# An antibody against a monooxygenase, one mutant at a time

Picture a short stretch of helix, the end of another helix beside it, and the loops around them. That was the surface our binder, an antibody Fv, covered on its target, an antibiotic biosynthesis monooxygenase from Alphaproteobacteria. Every structure and binding effect here was computed rather than measured.

The target: MIHQLNIIARIAPHPTHYNKAREAICEIIEQTRAEPGCMEFRLSENAQDGTLYLYEEWRDEAALASHHDQPYTRAVFEAYRDWLAEEPQILHLRPVR

The starting antibody: VH: QVQLQESGPGLVKPSETLSLTCTVSGFSLRDAALHWVRQAPGKGLEWLGVINGNGITHYNTPFTSRLTISVDTSKNQFSLKLSSVTAADTAVYYCARQLEYGIDHWGQGTLVTVSS VL: EIVLTQSPDFQSVTPKEKVTITCRASQSVDSYLHWYQQKPDQSPKLLIKHASTLESGIPSRFSGSGSGTDFTLTINSLEAEDAATYYCQQDKTRILTFGQGTKLEIK

Predicted starting complex, target first:
């Protein structure tokens, strides 16, 4: 049985790169949601400290891997190398209900 | 021309609140950060905190309970409030800008003396 | 909190000589290390950003090197106007810190 992936990524940009980091994800939302294996791709922010939270649901691991191979996703990873104050924290989640 | 100008009272009584304003011009606040840094007489630089044009703040750990930094983008003004001051808070206070790497423009500084 | 320790605290220097100031971080700051010059009664001025990039308008006799935990500011041919206090500063994390400063005076 192939299992759905539920992921939250915590992204902590430097204050001077906050807007660029947020816009970089915003610019790929429609493309990402159009990917066959994307079930959810939703960006939220903590407006007080500038932390971004990206909630994702993917049909299976192959769908997530395909997303990471997209040119637009690779461009975000490349840009983020210089924009983050902390390494991204990636949590794999299990639905409770 | 980038300009940063600190203003506020030069004398504050112990236990009261120190309040400063930084008025800025010559740059967009969108991707800029504004730092507050102080320097006690004869001492080194001490970072207090940062705010960006979106109002996102980070404070140096010893000041998290006493310090408030805010922005009014309609006035191009940043504010610092430091509560419950003591003589140890006597310093020159700077506001300073960062766009990318490093704090690239500094105000002239304003001396605040905490004395009864 | 990342502690930055500069060496030396104070140096009396002769014009035309090479001066080296070090900054050591208590943990890696990658290349998020910047250098400032502060002359007496003046505001700090950014000299070197991102470990080694010279800020616009700063003389080429200033240079920076290093990454991770060990960083160096070099003045290749000291001029009298370089008498000042020098600070390193990191912004690798959301909590910024400065080194304690290195004061250079002319002999």
């Amino acid at each position: 049985m192939i299992h759905q992936l539920n992921i939250i990524a915590r992204i902590a940009p430097h204050p001077t790169h906050y807007n660029k980091a947020r816009e970089a994800i915003c610019e790929i939302i429609e493309q990402t949601r159009a990917e066959p294996g994307c079930m959810e791709f939703r960006l939220s922010e903590n407006a007080q400290d500038g932390t971004l939270y990206l909630y994702e649901e993917w049909r299976d691991e192959a769908a997530l891997a395909s997303h990471h191979d997209q040119p637009y996703t690779r461009a975000v990873f490349e840009a983020y190398r210089d924009w983050l104050a902390e390494e991204p924290q990636i949590l794999h989640l299990r639905p409770v209900r | 021309q980038v300009q940063l100008q600190e203003s506020g009272p030069g004398l504050v009584k112990p236990s009261e609140t120190l309040s400063l304003t930084c008025t800025v011009s010559g740059f967009s606040l969108r991707d800029a950060a504004l730092h507050w840094v102080r320097q006690a007489p004869g001492k080194g630089l001490e970072w207090l905190g940062v705010i960006n044009g979106n109002g996102i703040t980070h404070y140096n750990t010893p000041f998290t309970s006493r310090l408030t930094i805010s922005v009014d983008t309609s006035k191009n003004q940043f504010s610092l409030k430091l509560s419950s001051v003591t003589a140890a808070d006597t310093a020159v206070y700077y506001c300073a800008r960062q766009l990318e790497y490093g704090i690239d423009h500094w105000g002239q500084g304003t001396l605040v003396t905490v004395s009864s | 909190e990342i502690v930055l320790t500069q060496s030396p605290d104070f140096q009396s220097v002769t014009p035309k000589e090479k001066v080296t100031i070090t900054c050591r971080a208590s943990q890696s700051v990658d290349s998020y290390l910047h250098w400032y010059q502060q002359k007496p009664d003046q505001s700090p001025k950014l000299l070197i950003k991102h470990a080694s990039t010279l800020e616009s308008g700063i003389p080429s006799r200033f240079s920076g090197s290093g990454s991770g935990t060990d960083f160096t500011l070099t003045i290749n041919s000291l001029e009298a106007e370089d008498a000042a206090t020098y600070y390193c500063q990191q912004d690798k994390t959301r909590i910024l810190t400065f080194g304690q400063g290195t004061k250079l005076e002319i002999k």

Numbering runs sequentially along each chain, not by an antibody scheme. Each mutant was built on the running best, initially this starting antibody.

## The heavy-chain loops and their neighbours

We begin with heavy-chain I56Y and T57H. The isoleucine rested against target Y18, D49 and G50, and the threonine shared a backbone hydrogen bond with target Q48. One would expect this mutant to bind more weakly than the running best. No reliable arrangement emerged; perhaps the rings crowded the site.

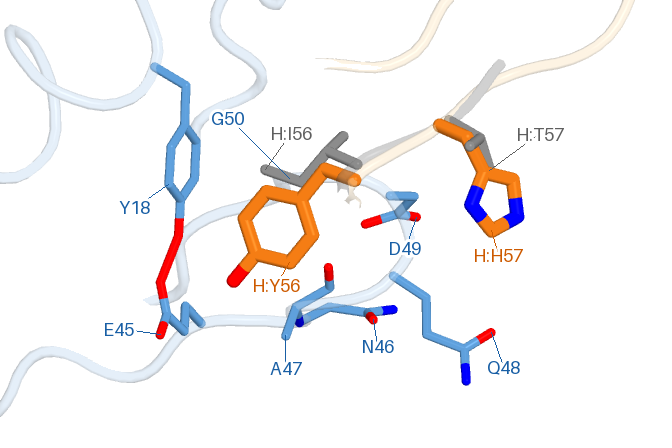
Heavy-chain I56Y and T57H overlaid on the earlier pose, with old side chains gray, new ones orange, and target residues, including Y18, Q48 and D49, blue. Dashes in these pictures mark polar contacts in a single prediction; only those that persist from model to model count as bonds in the text.

Next came heavy-chain I56D with light-chain R94V, replacing that isoleucine and an arginine that touched target A12, lay near R10, and hydrogen-bonded to D49 and T51. Affinity was estimated to be far lower. The complex was too uncertain to read, though an aspartate beside target D49 might have been repelled.

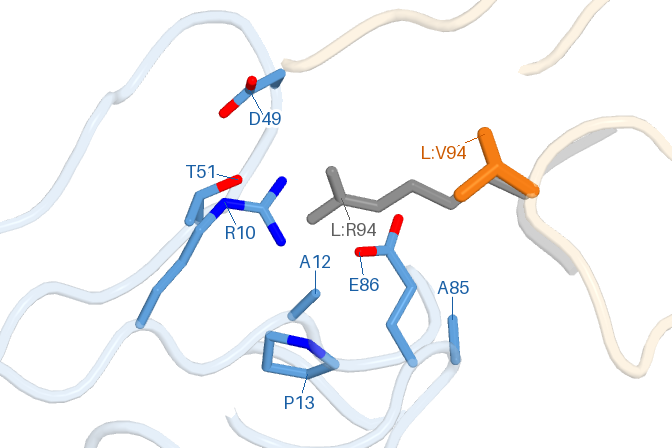
Light-chain R94V overlaid on the earlier pose, near target A12, D49 and T51.

Heavy-chain L34H and Q98R changed a leucine with no lasting target contact and a glutamine lying against target T16. In the modelling, the pair appeared to compromise binding. No dependable contacts explained why, although arginine may have been too bulky there.

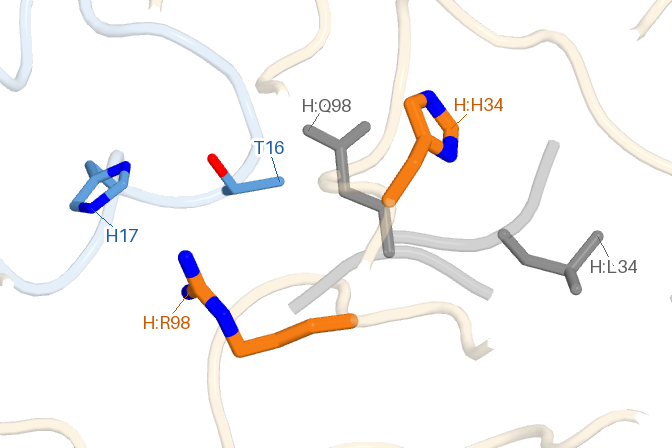
Heavy-chain Q98R and L34H, with target T16 and H17.

## Around target H14 and P15

Now consider light-chain D91K, where the aspartate's backbone hydrogen-bonded to target H14. When it was introduced, the predicted complex was tighter, and this became the running best. The lysine bonded to H14 through its side chain. Heavy-chain A33 gained contact with target T16, and heavy-chain V50 and I56 with target P15, while heavy-chain contacts to target Q48 and D49 disappeared. The longer, oppositely charged side chain probably helped reseat the antibody.

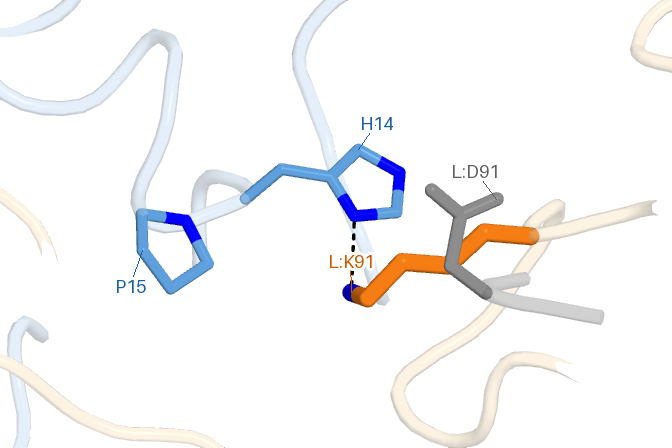
Light-chain D91K, with target H14 and P15.

Next door were light-chain K92T and T93N. The lysine's backbone bonded to target H14, while the threonine grazed target H14 and A85. With both mutations, the complex was predicted to form much less readily. Its geometry was unresolved; a changed loop shape is one possible cause.

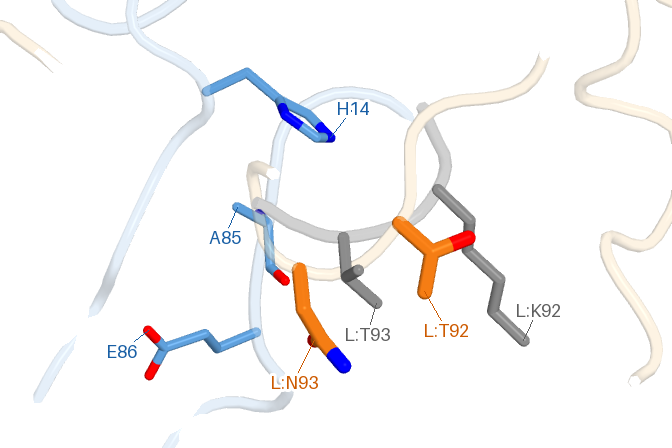
Light-chain K92T and T93N overlaid on the earlier pose, near target H14, A85 and E86.

Heavy-chain I56S with light-chain T93W replaced that same threonine and the isoleucine now covering target P15, Y18 and G50. For this pair, computed binding worsened sharply. No trustworthy structure resulted, and either lost hydrophobic contact or tryptophan's bulk could have been responsible.

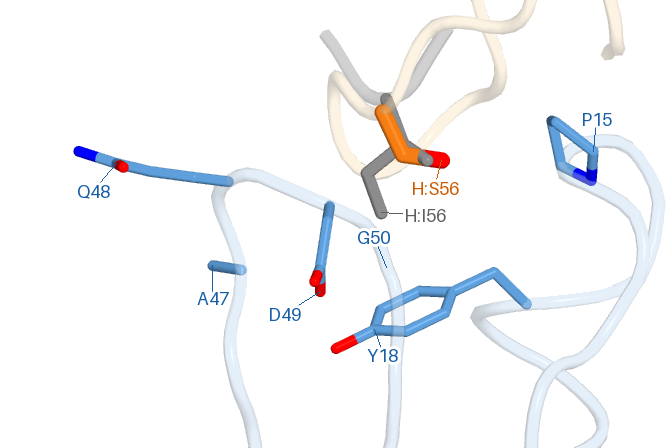
Heavy-chain I56S overlaid on the earlier pose, near target P15, Y18 and G50.

Heavy-chain E100D shortened a glutamate that only brushed target T16, H17 and K20. One would expect this mutant to bind far more weakly than the running best. It had no convincing placement, and those faint contacts did not explain so large an effect.

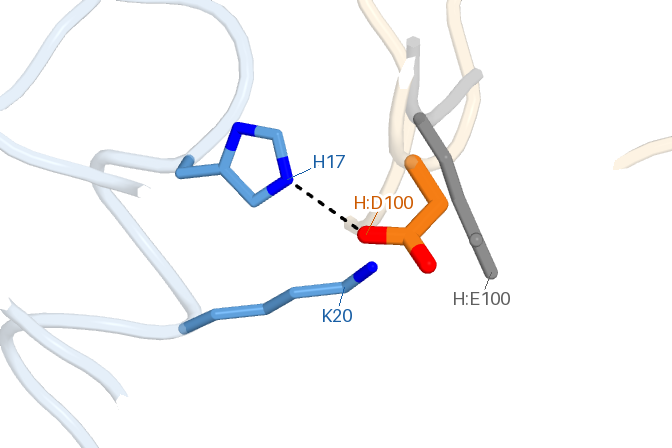
Heavy-chain E100D, with target H17 and K20.

Heavy-chain I56K and L99T replaced the isoleucine over target P15, Y18 and G50 and a leucine that just reached target T16. Estimated affinity was far lower, with no settled binding mode. Tyrosine, aspartate, serine and lysine at heavy-chain 56 had all accompanied predicted losses, suggesting that this patch suited a compact hydrophobe, though none was tested alone.

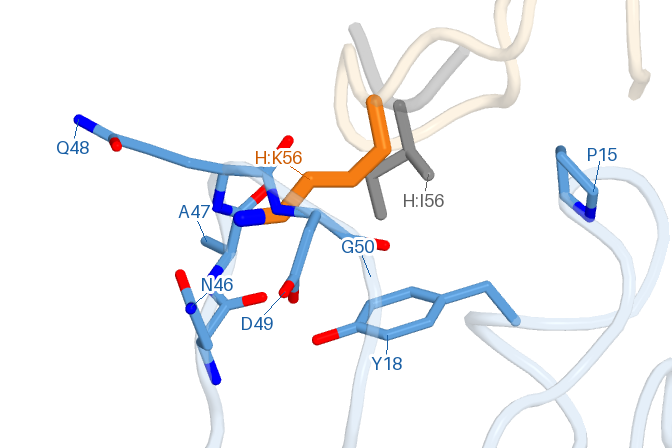
Heavy-chain I56K overlaid on the earlier pose, near target P15, Y18 and G50.

## Target E86, N19 and the proline between

Light-chain R94K changed an arginine that now leaned on target E86 and formed a salt bridge with it. In the calculations, this appeared to compromise binding severely. The new contacts were uncertain, but since the charge was preserved, arginine's reach or broad, flat tip may have mattered.

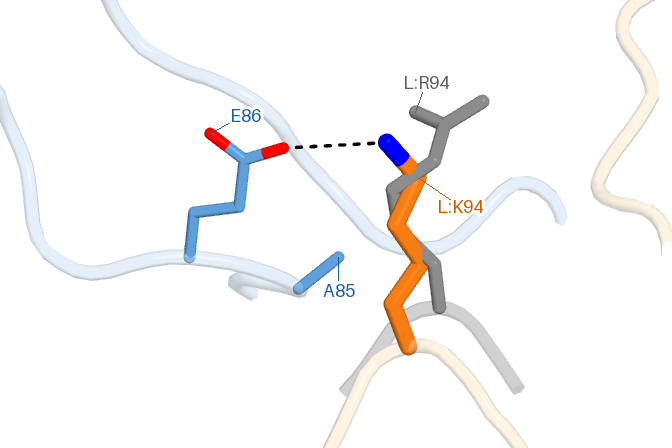
Light-chain R94K, with target A85 and E86.

Then came heavy-chain N54S and light-chain T93S. The asparagine hydrogen-bonded to target N19; the threonine skimmed target H14 and A85. When both were introduced, the modelled complex was weaker. The serines scarcely reached N19 and H14, respectively, and light-chain K91 lost its bond to H14. Serine was plausibly too short to stand in for asparagine.

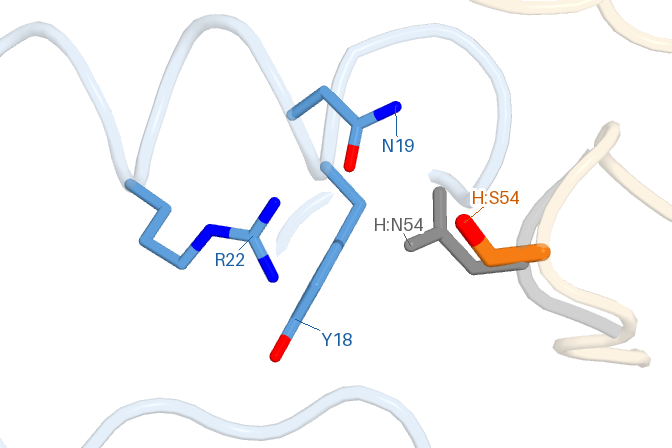
Heavy-chain N54S, with target Y18, N19 and R22.

Heavy-chain V50I and light-chain R94I altered a valine against target P15 and the arginine paired with target E86. With these mutations, the complex was expected to form less readily. Both isoleucines touched P15, and the light-chain one also met target A85. Other contacts shifted both ways, but the gains apparently did not repay the lost salt bridge.

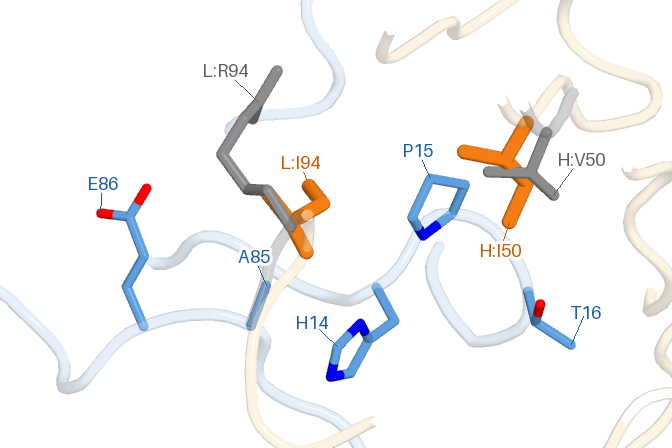
Light-chain R94I and heavy-chain V50I, with target P15, A85 and E86.

Heavy-chain H58F and E100D changed a histidine resting on target P15 and the glutamate brushing target T16, H17 and K20. Here, predicted binding worsened greatly, with no clear docking. Since E100D alone had done likewise, we cannot blame the phenylalanine.

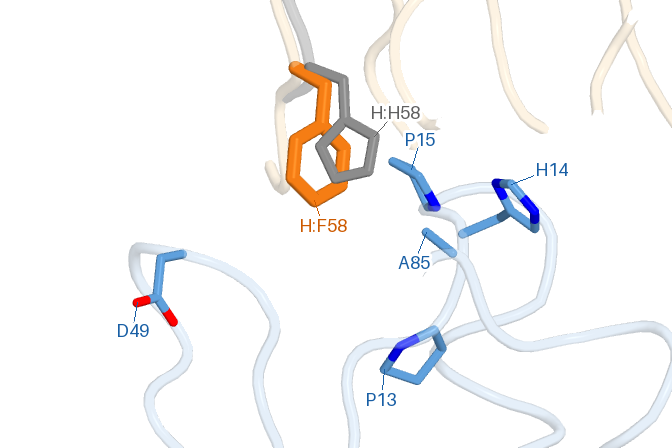
Heavy-chain H58F overlaid on the earlier pose, near target H14, P15 and D49.

## Target D82 and the helix around T16

Take heavy-chain Q98N with light-chain Y32L. The glutamine touched and hydrogen-bonded to target T16; the tyrosine did the same with target D82 and bonded to the backbone of target R81. One would expect this mutant to bind more tightly, and it became the running best. Asparagine kept the T16 contacts, while leucine simply lay against D82. Light-chain H50 gained a hydrogen bond to D82, the heavy-chain E100 backbone gained one to target H17, and light-chain K91 now held target H14 through its backbone. Smaller side chains may have let neighbours approach, but neither mutation can take sole credit.

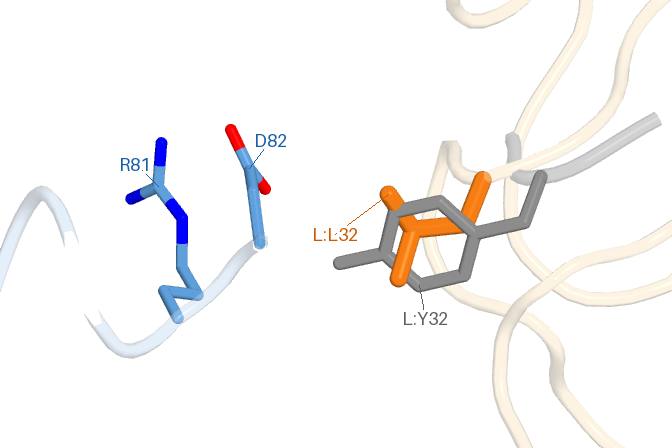
Light-chain Y32L, with target R81 and D82.

Heavy-chain L99K and E100D followed. The leucine grazed target T16 and K20, and the glutamate's backbone bonded to target H17. Affinity was estimated to be higher, so both were carried forward. Aspartate preserved that bond, the new lysine made only glancing contacts, and light-chain K91 gained a hydrogen bond to H17. Remember E100D alone? The neighbouring lysine, the intervening mutations, or both may have changed how the loop accommodated it.

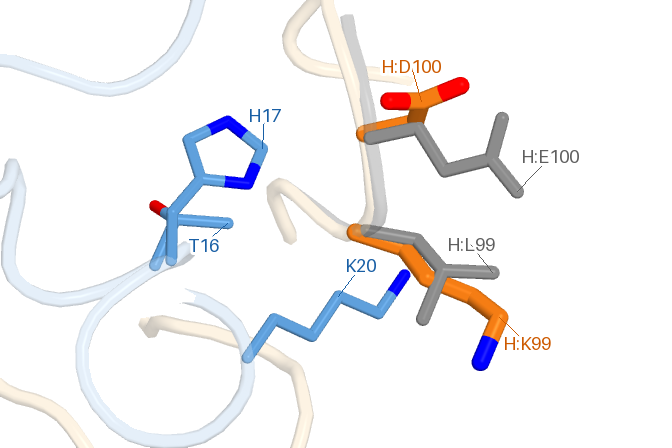
Heavy-chain E100D and L99K, with target T16, H17 and K20.

Heavy-chain A33Y and light-chain R94L replaced an alanine against target T16 and the arginine that bridged to target E86 and shared a backbone bond with target A85. In the modelling, they appeared to compromise binding badly. Without a credible structure, crowding at T16 and the missing charge both remained suspects.

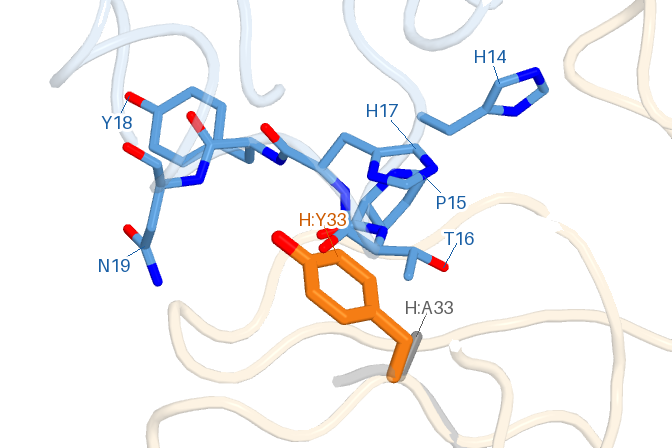
Heavy-chain A33Y overlaid on the earlier pose, near target P15, T16 and N19.

Heavy-chain V50R exchanged the valine touching target P15 for arginine. When it was introduced, the predicted complex was much weaker. The antibody could not be placed reliably; a long, charged side chain probably fitted poorly against proline's nonpolar ring.

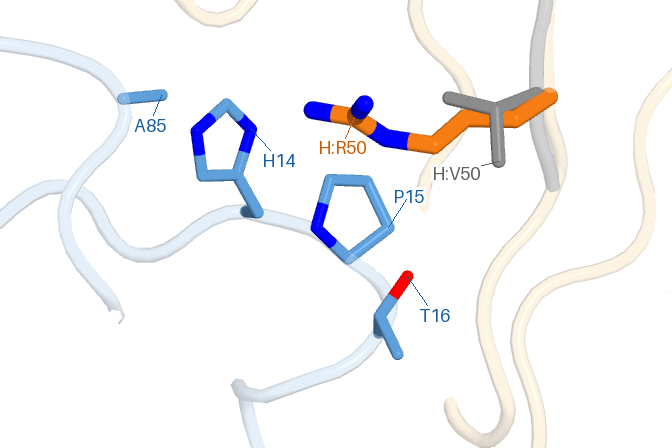
Heavy-chain V50R overlaid on the earlier pose, near target H14, P15 and T16.

## The whole interface

The overall best carried heavy-chain Q98N, L99K and E100D with light-chain Y32L and D91K. It was predicted to bind far better than the start, with moderate confidence in its interface.

Its sequence: VH: QVQLQESGPGLVKPSETLSLTCTVSGFSLRDAALHWVRQAPGKGLEWLGVINGNGITHYNTPFTSRLTISVDTSKNQFSLKLSSVTAADTAVYYCARNKDYGIDHWGQGTLVTVSS VL: EIVLTQSPDFQSVTPKEKVTITCRASQSVDSLLHWYQQKPDQSPKLLIKHASTLESGIPSRFSGSGSGTDFTLTINSLEAEDAATYYCQQKKTRILTFGQGTKLEIK

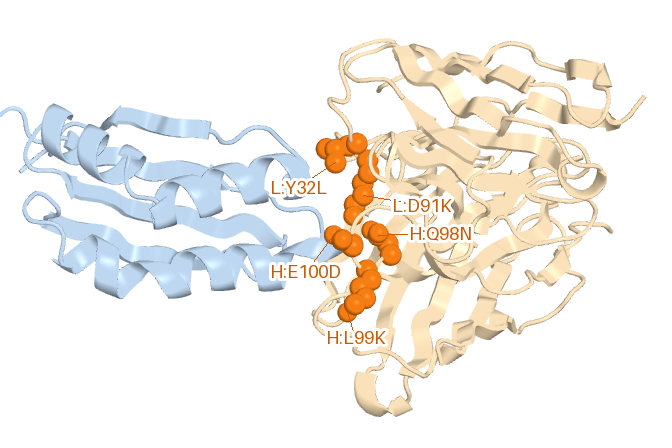
The final complex, target pale blue and binder pale orange, with side chains that differ from the start as orange spheres.

So what did this target want? Around target P15 and T16, the predictions favored compact nonpolar side chains at heavy-chain A33, V50 and I56, alongside the ring of heavy-chain H58. They favored hydrogen-bonding amides at heavy-chain N52, N54 and N98, facing the target's P15 backbone, N19 and T16, respectively.

Light-chain K91 suited target H14 through H17, and light-chain R94 supplied the salt bridge to target E86. Target D82 was held by light-chain L32 and by hydrogen bonds from light-chain H50 and heavy-chain Y101.

The predictions argued against a long, charged residue at heavy-chain 50, against replacing light-chain R94 even with lysine, and, less directly, against polar or bulky replacements at heavy-chain 56 and 33. Heavy-chain D100 was favored only beside heavy-chain K99 in the later background, so judge each mutation in the company it keeps.